# An antibody against a polyketide cyclase/dehydrase from Alishewanella

The surface covered by this antibody brought together a helix rich in polar side chains, several strand residues and the loops around them. It belonged to a polyketide cyclase/dehydrase from Alishewanella.

Target sequence: MPLVNYRVKVHASANKLWDMMLDKMRRPDKYVPGIVRVAILREHSANCIEREMETAQGKVIRELIVAEPLTLTVIFKSYQDEVYSGFVTNTIFEEDDGVYLDYTLNWTLKPGKSAAQPDSFWQETIKNAVLHAKQLAES

Starting antibody Fv: VH: EVQLVQSGAEVKKPGSSVKVSCKASGYNITKYYMHWVRQAPGQGLEWIGEILALVDTINYNQKFKDRATLTVDKSTSTAYMELSSLRSEDTAVYYCARSLPRFDDPTGFDIWGQGTLVTVSS VL: DIQMTQSPSSVSASVGDRVTITCKASQGINSARAWYQQKPGKSPKLLIYAGDKLQSGVPSRFSDSGSGTDFTLTISSLQPEDFATYFCQQYYKKPYTFGGGTKVEIK

Backbone model:
Amino acid sequence: MPLVNYRVKVHASANKLWDMMLDKMRRPDKYVPGIVRVAILREHSANCIEREMETAQGKVIRELIVAEPLTLTVIFKSYQDEVYSGFVTNTIFEEDDGVYLDYTLNWTLKPGKSAAQPDSFWQETIKNAVLHAKQLAES
Amino acid sequence: EVQLVQSGAEVKKPGSSVKVSCKASGYNITKYYMHWVRQAPGQGLEWIGEILALVDTINYNQKFKDRATLTVDKSTSTAYMELSSLRSEDTAVYYCARSLPRFDDPTGFDIWGQGTLVTVSS
Amino acid sequence: DIQMTQSPSSVSASVGDRVTITCKASQGINSARAWYQQKPGKSPKLLIYAGDKLQSGVPSRFSDSGSGTDFTLTISSLQPEDFATYFCQQYYKKPYTFGGGTKVEIK
Repeated sequence: MPLVNYRVKVHASANKLWDMMLDKMRRPDKYVPGIVRVAILREHSANCIEREMETAQGKVIRELIVAEPLTLTVIFKSYQDEVYSGFVTNTIFEEDDGVYLDYTLNWTLKPGKSAAQPDSFWQETIKNAVLHAKQLAES
Repeated sequence: EVQLVQSGAEVKKPGSSVKVSCKASGYNITKYYMHWVRQAPGQGLEWIGEILALVDTINYNQKFKDRATLTVDKSTSTAYMELSSLRSEDTAVYYCARSLPRFDDPTGFDIWGQGTLVTVSS
Repeated sequence: DIQMTQSPSSVSASVGDRVTITCKASQGINSARAWYQQKPGKSPKLLIYAGDKLQSGVPSRFSDSGSGTDFTLTISSLQPEDFATYFCQQYYKKPYTFGGGTKVEIK
């Protein structure tokens, strides 16, 4: 149901930002508020992992994550989620006037499930996440 | 222990301003939303706004947008709510409260300050 | 704004009673709702959030039920420490709003 994105200009090199996105796939606790535990369940390759993380409220999130360096995109695909199916992308765009970071969330409700939150909640969550990544990249 | 400790009671004249402080301890103030809520005597609770200092996100209740200012001093772990152009109907207990900026479910306001009585009288 | 209409405004009850408090939202809020307990001179205390999730340290005699716009806080067996005022809240859309409160008093 939620299909939301936020894109912002980042005053940092694409290489630095990419290294941060790779670090985030393994250490989301450094980038996402409210994550208290991270475990790598399986490593298929350096750029393809299955990751478990736990929120401060006890929710466990499992994702298959693929980093693609030619497109500067990291895809996070949820599995074993009870409410949603779908994915999130983190993509770096190199434009004539600078470097941009885009987070896109595309989720669909599973049959018989109800959304707890409106799309505006997820829009703000994605905005806060990309702004935090920008702030860390520029420091 | 996670605590929110607020500044003391204030008596103000109509037309003046008040700035209430809320000192956070036991956690990183920037990683949680800080909310401000007021309760007029014998009445319910009214949300004023929220601030997430990590990324400087601030949202106000439209009712207060022109008069309220929310800030956080990261170095002292202290949140502030300033309300200007005070009126007698602004007499209330003002609370700070935190919530986690969760990406799956909202948590409600899990920790509250003790409250600050602001009295506006001529 | 989403209006939260809470009823009753007060209830008299004895220790051991089952107490129910109803909250109605002016539009659908799904599970983006909470219940708070407030004792005289104290700040509110979170009891239940995200529909039916109990906050850590809250006894299981407190529960939420309902859907859409209508939901109920139930105290299955009232204890002496439960005499307080209770507020519902929605945090589905800003501004976040609260019900008018329900005072639970000793009969």

Every structure, and every gain or loss in binding, came from computation, and none was checked by experiment. HC and LC mark the antibody's heavy and light chains, each numbered sequentially.

## The light-chain edge and the target helix

For the first mutant, LC Tyr92Phe, predicted binding suffered. The tyrosine, in CDR-L3, had rested against target Pro118. Phenylalanine lacked only the hydroxyl, which hinted that this group mattered, but the mutant could not be placed reliably and the original contact did not explain the loss.

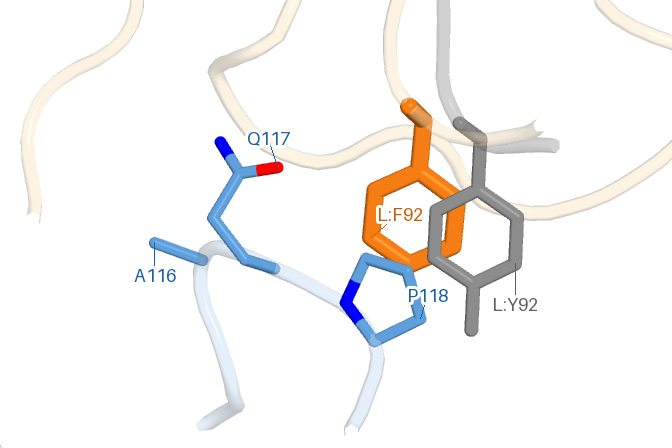
LC Tyr92Phe beside target Ala116, Gln117 and Pro118, with the old side chain gray, the new one orange and the target blue. Here and below, any dashes link polar atoms that lie close in one sampled model; the text goes by what most predictions agree on, which may be fewer bonds.

HC Val55Ile was predicted to weaken binding. This CDR-H2 valine had nestled against Asn128, Leu131 and His132 on the target helix. No trustworthy structure emerged for isoleucine, so crowding by its extra carbon remained only a possibility.

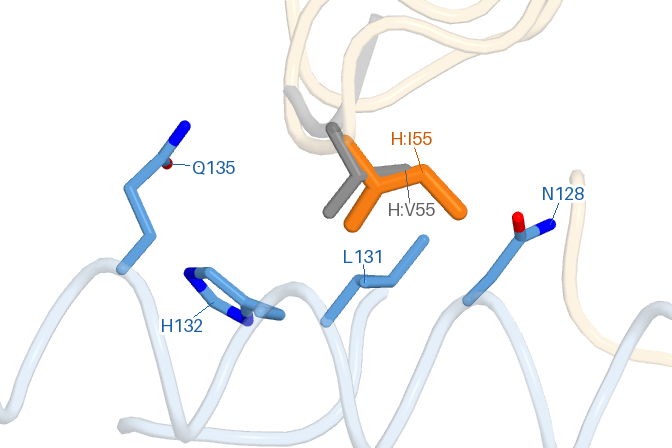
HC Val55Ile, laid onto the earlier pose, near target Asn128, Leu131 and His132.

In the HC Tyr33Leu mutant, the modelled interaction was weakened. From CDR-H1, the tyrosine had hydrogen-bonded to target Glu124 and Asn128. The new geometry was uncertain, but a leucine side chain could make neither bond, which probably accounted for the cost.

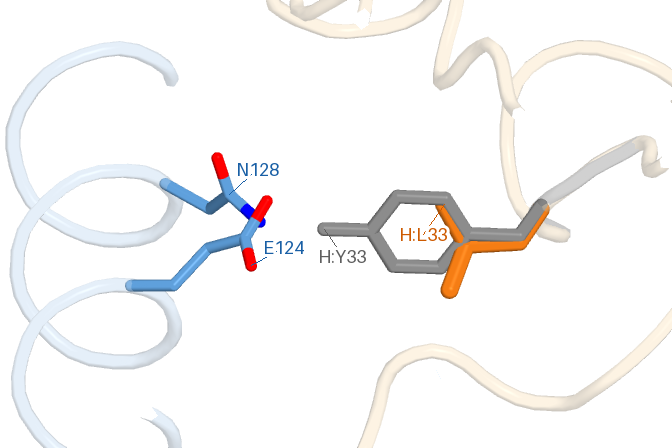
HC Tyr33Leu, overlaid on the earlier pose, with target Glu124 and Asn128.

Our model suggested that LC Tyr92Leu hindered recognition of the target. Aromatic rings often stack well on proline, and this edit removed the ring beside target Pro118. Where the leucine sat was unresolved, but together with phenylalanine it implied that hydrophobicity alone was insufficient here.

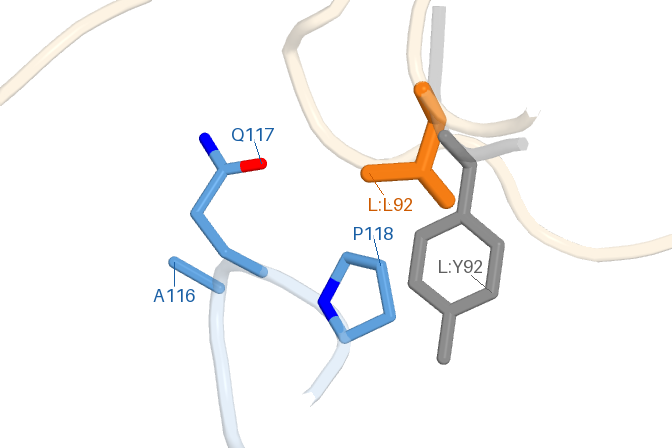
LC Tyr92Leu next to target Ala116, Gln117 and Pro118.

## CDR-H3 and CDR-L1

With HC Phe103Leu, computed binding fell. The CDR-H3 phenylalanine had reached into a largely hydrophobic patch formed by target Val32, Ile35, Met53, Thr55, Ile61, Trp122 and Thr125. The smaller leucine presumably filled it less well, although there was no dependable pose to confirm this.

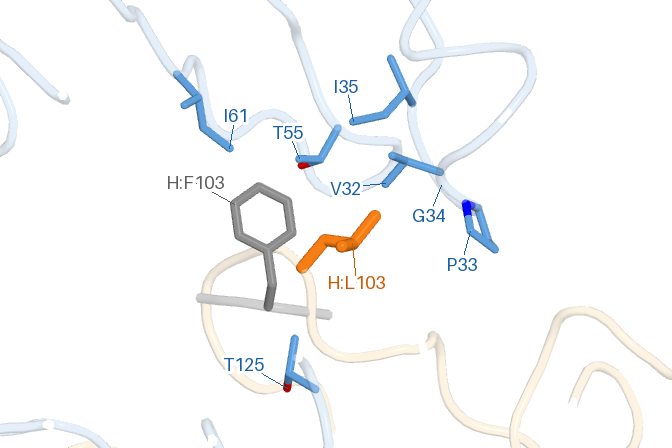
HC Phe103Leu among target Val32, Ile35, Thr55, Ile61 and Thr125.

HC Pro106His weakened predicted binding. The proline had lain against target Gln117, and its ring may also have helped to shape CDR-H3. Histidine brought a larger, more polar side chain and a freer backbone, but its contacts could not be established.

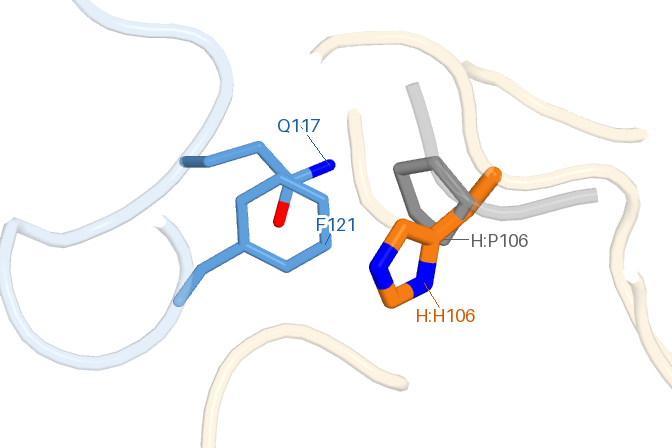
HC Pro106His with target Gln117 and Phe121.

In the LC Ser31Ile mutant, the computed interaction was weaker. This CDR-L1 serine had only grazed target Ala116, and the mutant complex was uncertain, so the contacts offered no clear explanation.

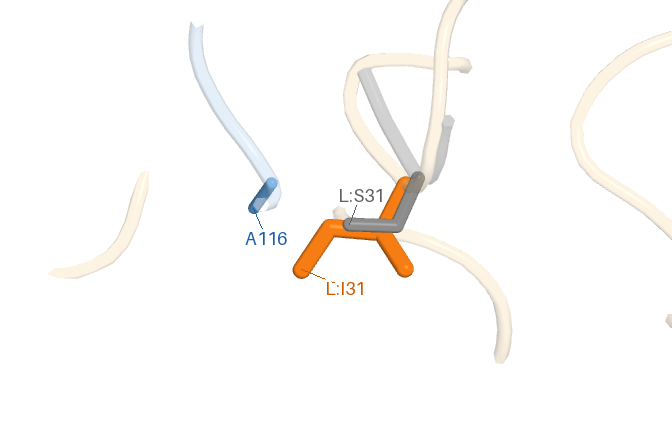
LC Ser31Ile, superimposed on the earlier pose, beside target Ala116.

## CDR-H2 against the helix

The model indicated that HC Val55Phe impaired recognition. It gave no reliable placement for the ring, but valine's spot against target Asn128, Leu131 and His132 may have been too tight for it, as for isoleucine.

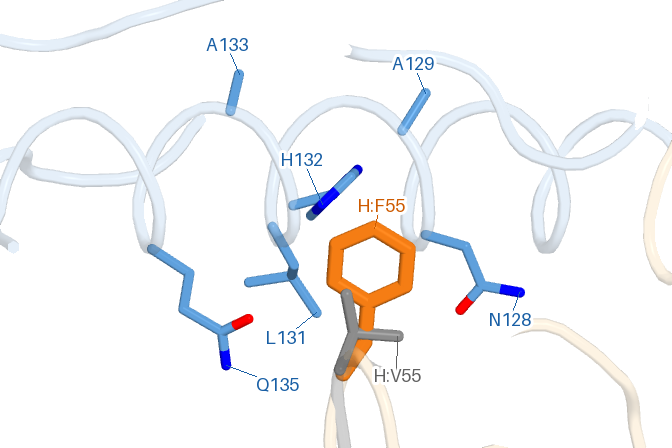
HC Val55Phe, laid onto the earlier pose, facing target Asn128, Leu131, His132 and Gln135.

As for HC Val55Tyr, predicted binding again suffered. Offering a hydroxyl to this partly polar stretch of helix apparently did not compensate for the ring's bulk, though the binding mode was unresolved. The starting design remained the current lead.

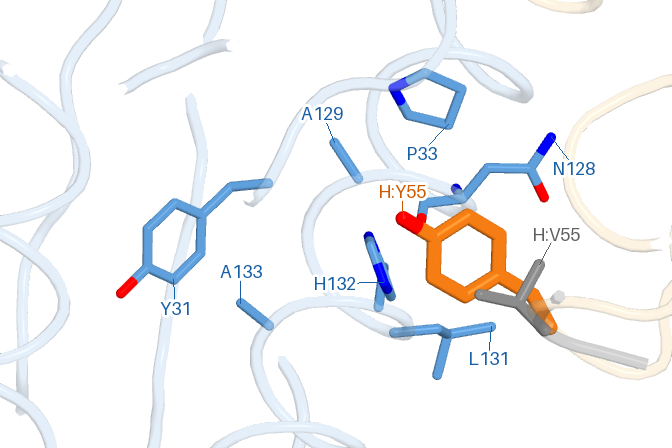
HC Val55Tyr, overlaid on the earlier pose, near target Tyr31, Pro33, Asn128 and His132.

## Within CDR-H3

HC Arg102Gly greatly improved predicted binding and became the current lead. The arginine had only brushed target Phe121 and Thr125, and glycine did no more. The gains appeared elsewhere, as HC Pro106 settled against target Phe121 and LC Lys93 against target Pro118. Removing a long, charged side chain, or freeing the backbone, may have let the antibody seat more closely. The glycine was carried forward.

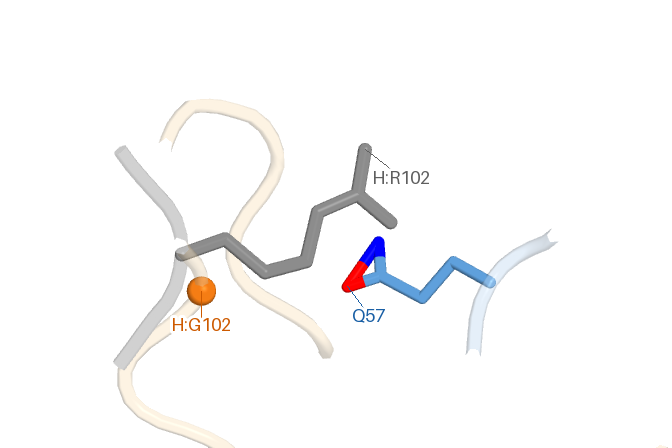
HC Arg102Gly with target Gln57.

## CDR-H2 and CDR-L3

In the HC Val55Thr mutant, the modelled interaction was weaker than in the current lead. Threonine, close to valine in shape, stayed against target Asn128 and Leu131 and added a hydrogen bond to Asn128, but it lost target His132. Elsewhere, HC Asp105 met target Lys59, while LC Lys93 left target Pro118. The new bond seemed a poor trade for nonpolar packing, suggesting that polarity mattered here as well as size.

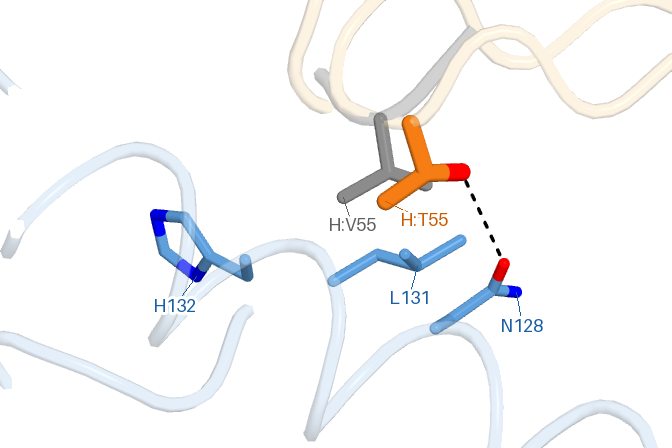
HC Val55Thr against target Asn128, Leu131 and His132.

Our model suggested that HC Leu54Tyr hindered recognition. Like leucine, tyrosine leaned on target Pro33 and His132 and kept a hydrogen bond from its own backbone to target Gln135. The larger ring found no new partner, and the unchanged contacts left the decline unexplained.

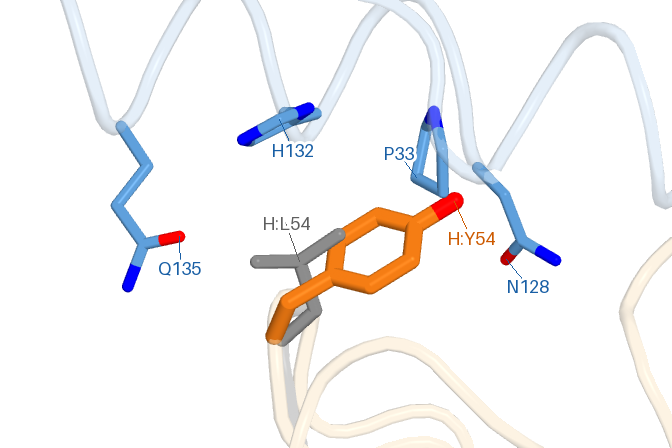
HC Leu54Tyr near target Pro33, His132 and Gln135.

In the case of LC Tyr92Arg, computed binding declined. In the current lead, the tyrosine had covered target Gln117 and Pro118. Arginine kept the proline contact and hydrogen-bonded to the backbone of target Ala115 and Ala116, but gave up Gln117. Packing was also lost between LC Asn30 and target Ala116, and between LC Lys93 and target Pro118. Bonds from a flexible side chain apparently could not repay those losses.

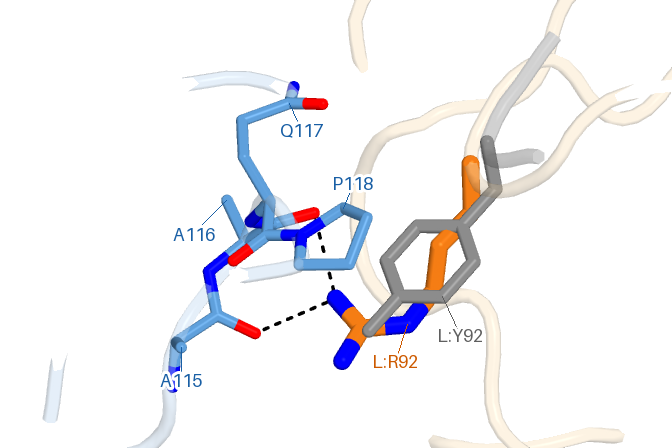
LC Tyr92Arg along target Ala115, Ala116, Gln117 and Pro118.

## CDR-H3 and the target strands

HC Asp104Tyr strengthened predicted binding by a large margin and became the current lead. The aspartate had touched target Lys59 and Trp122 and formed a salt bridge with the lysine. Tyrosine surrendered that bridge, kept both neighbours and also reached target Met53, Ile61 and Trp107. An aromatic ring probably suited these mostly hydrophobic surroundings better than a carboxylate.

Other contacts shifted too. HC Phe103 exchanged target Ile61 for Thr125, HC Asp105 came against target Thr55 and Lys59, and LC Asn30 lost its packing against target Ala116.

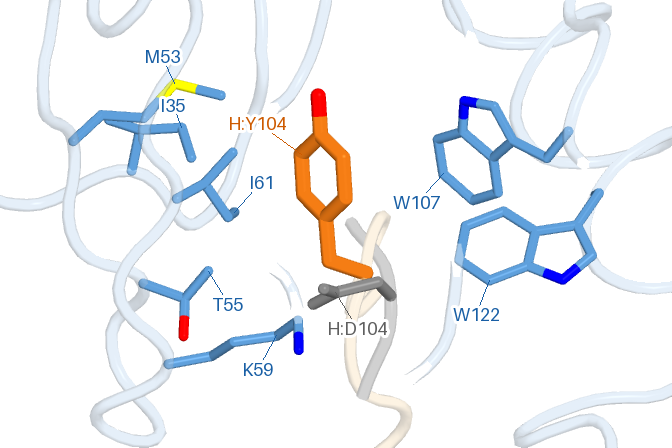
HC Asp104Tyr among target Met53, Lys59, Ile61, Trp107 and Trp122.

## The whole interface

The best design overall combined HC Arg102Gly and HC Asp104Tyr. It had a confidently modelled interface and was predicted to bind far better than the start.

Final sequence: VH: EVQLVQSGAEVKKPGSSVKVSCKASGYNITKYYMHWVRQAPGQGLEWIGEILALVDTINYNQKFKDRATLTVDKSTSTAYMELSSLRSEDTAVYYCARSLPGFYDPTGFDIWGQGTLVTVSS VL: DIQMTQSPSSVSASVGDRVTITCKASQGINSARAWYQQKPGKSPKLLIYAGDKLQSGVPSRFSDSGSGTDFTLTISSLQPEDFATYFCQQYYKKPYTFGGGTKVEIK

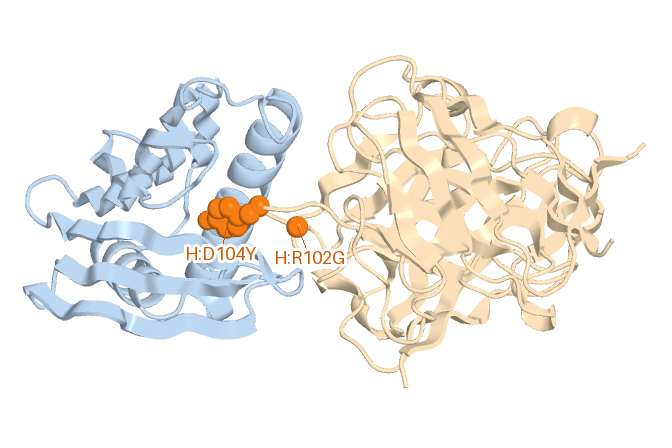
The final complex, with the target pale blue, the antibody pale orange and the edits HC Arg102Gly and HC Asp104Tyr as orange spheres.

At the target's hydrophobic patch, the predictions favored two aromatic side chains: HC Phe103 against target Val32 and Thr125, and HC Tyr104 against the strands and target Trp122, even at the price of a salt bridge. Around them, they preferred glycine to arginine at HC 102 and proline to histidine at HC 106.

Along the helix, the favored design supplied polar partners. Target Glu124 paired with HC Tyr33, HC Asn59 and LC Lys94, and target Asn128 with HC Tyr33 and HC Thr57. Beside these, the predictions favored aliphatic side chains, leucine at HC 54 and a compact valine at HC 55, while tyrosine at LC 92 best suited the loop around target Pro118.

They argued against added bulk or polarity at HC 55, tyrosine at HC 54, isoleucine at LC 31, and giving up the original aromatics at HC 33, HC 103 or LC 92. In the computed comparisons, new hydrogen bonds did not pay when they came with lost packing.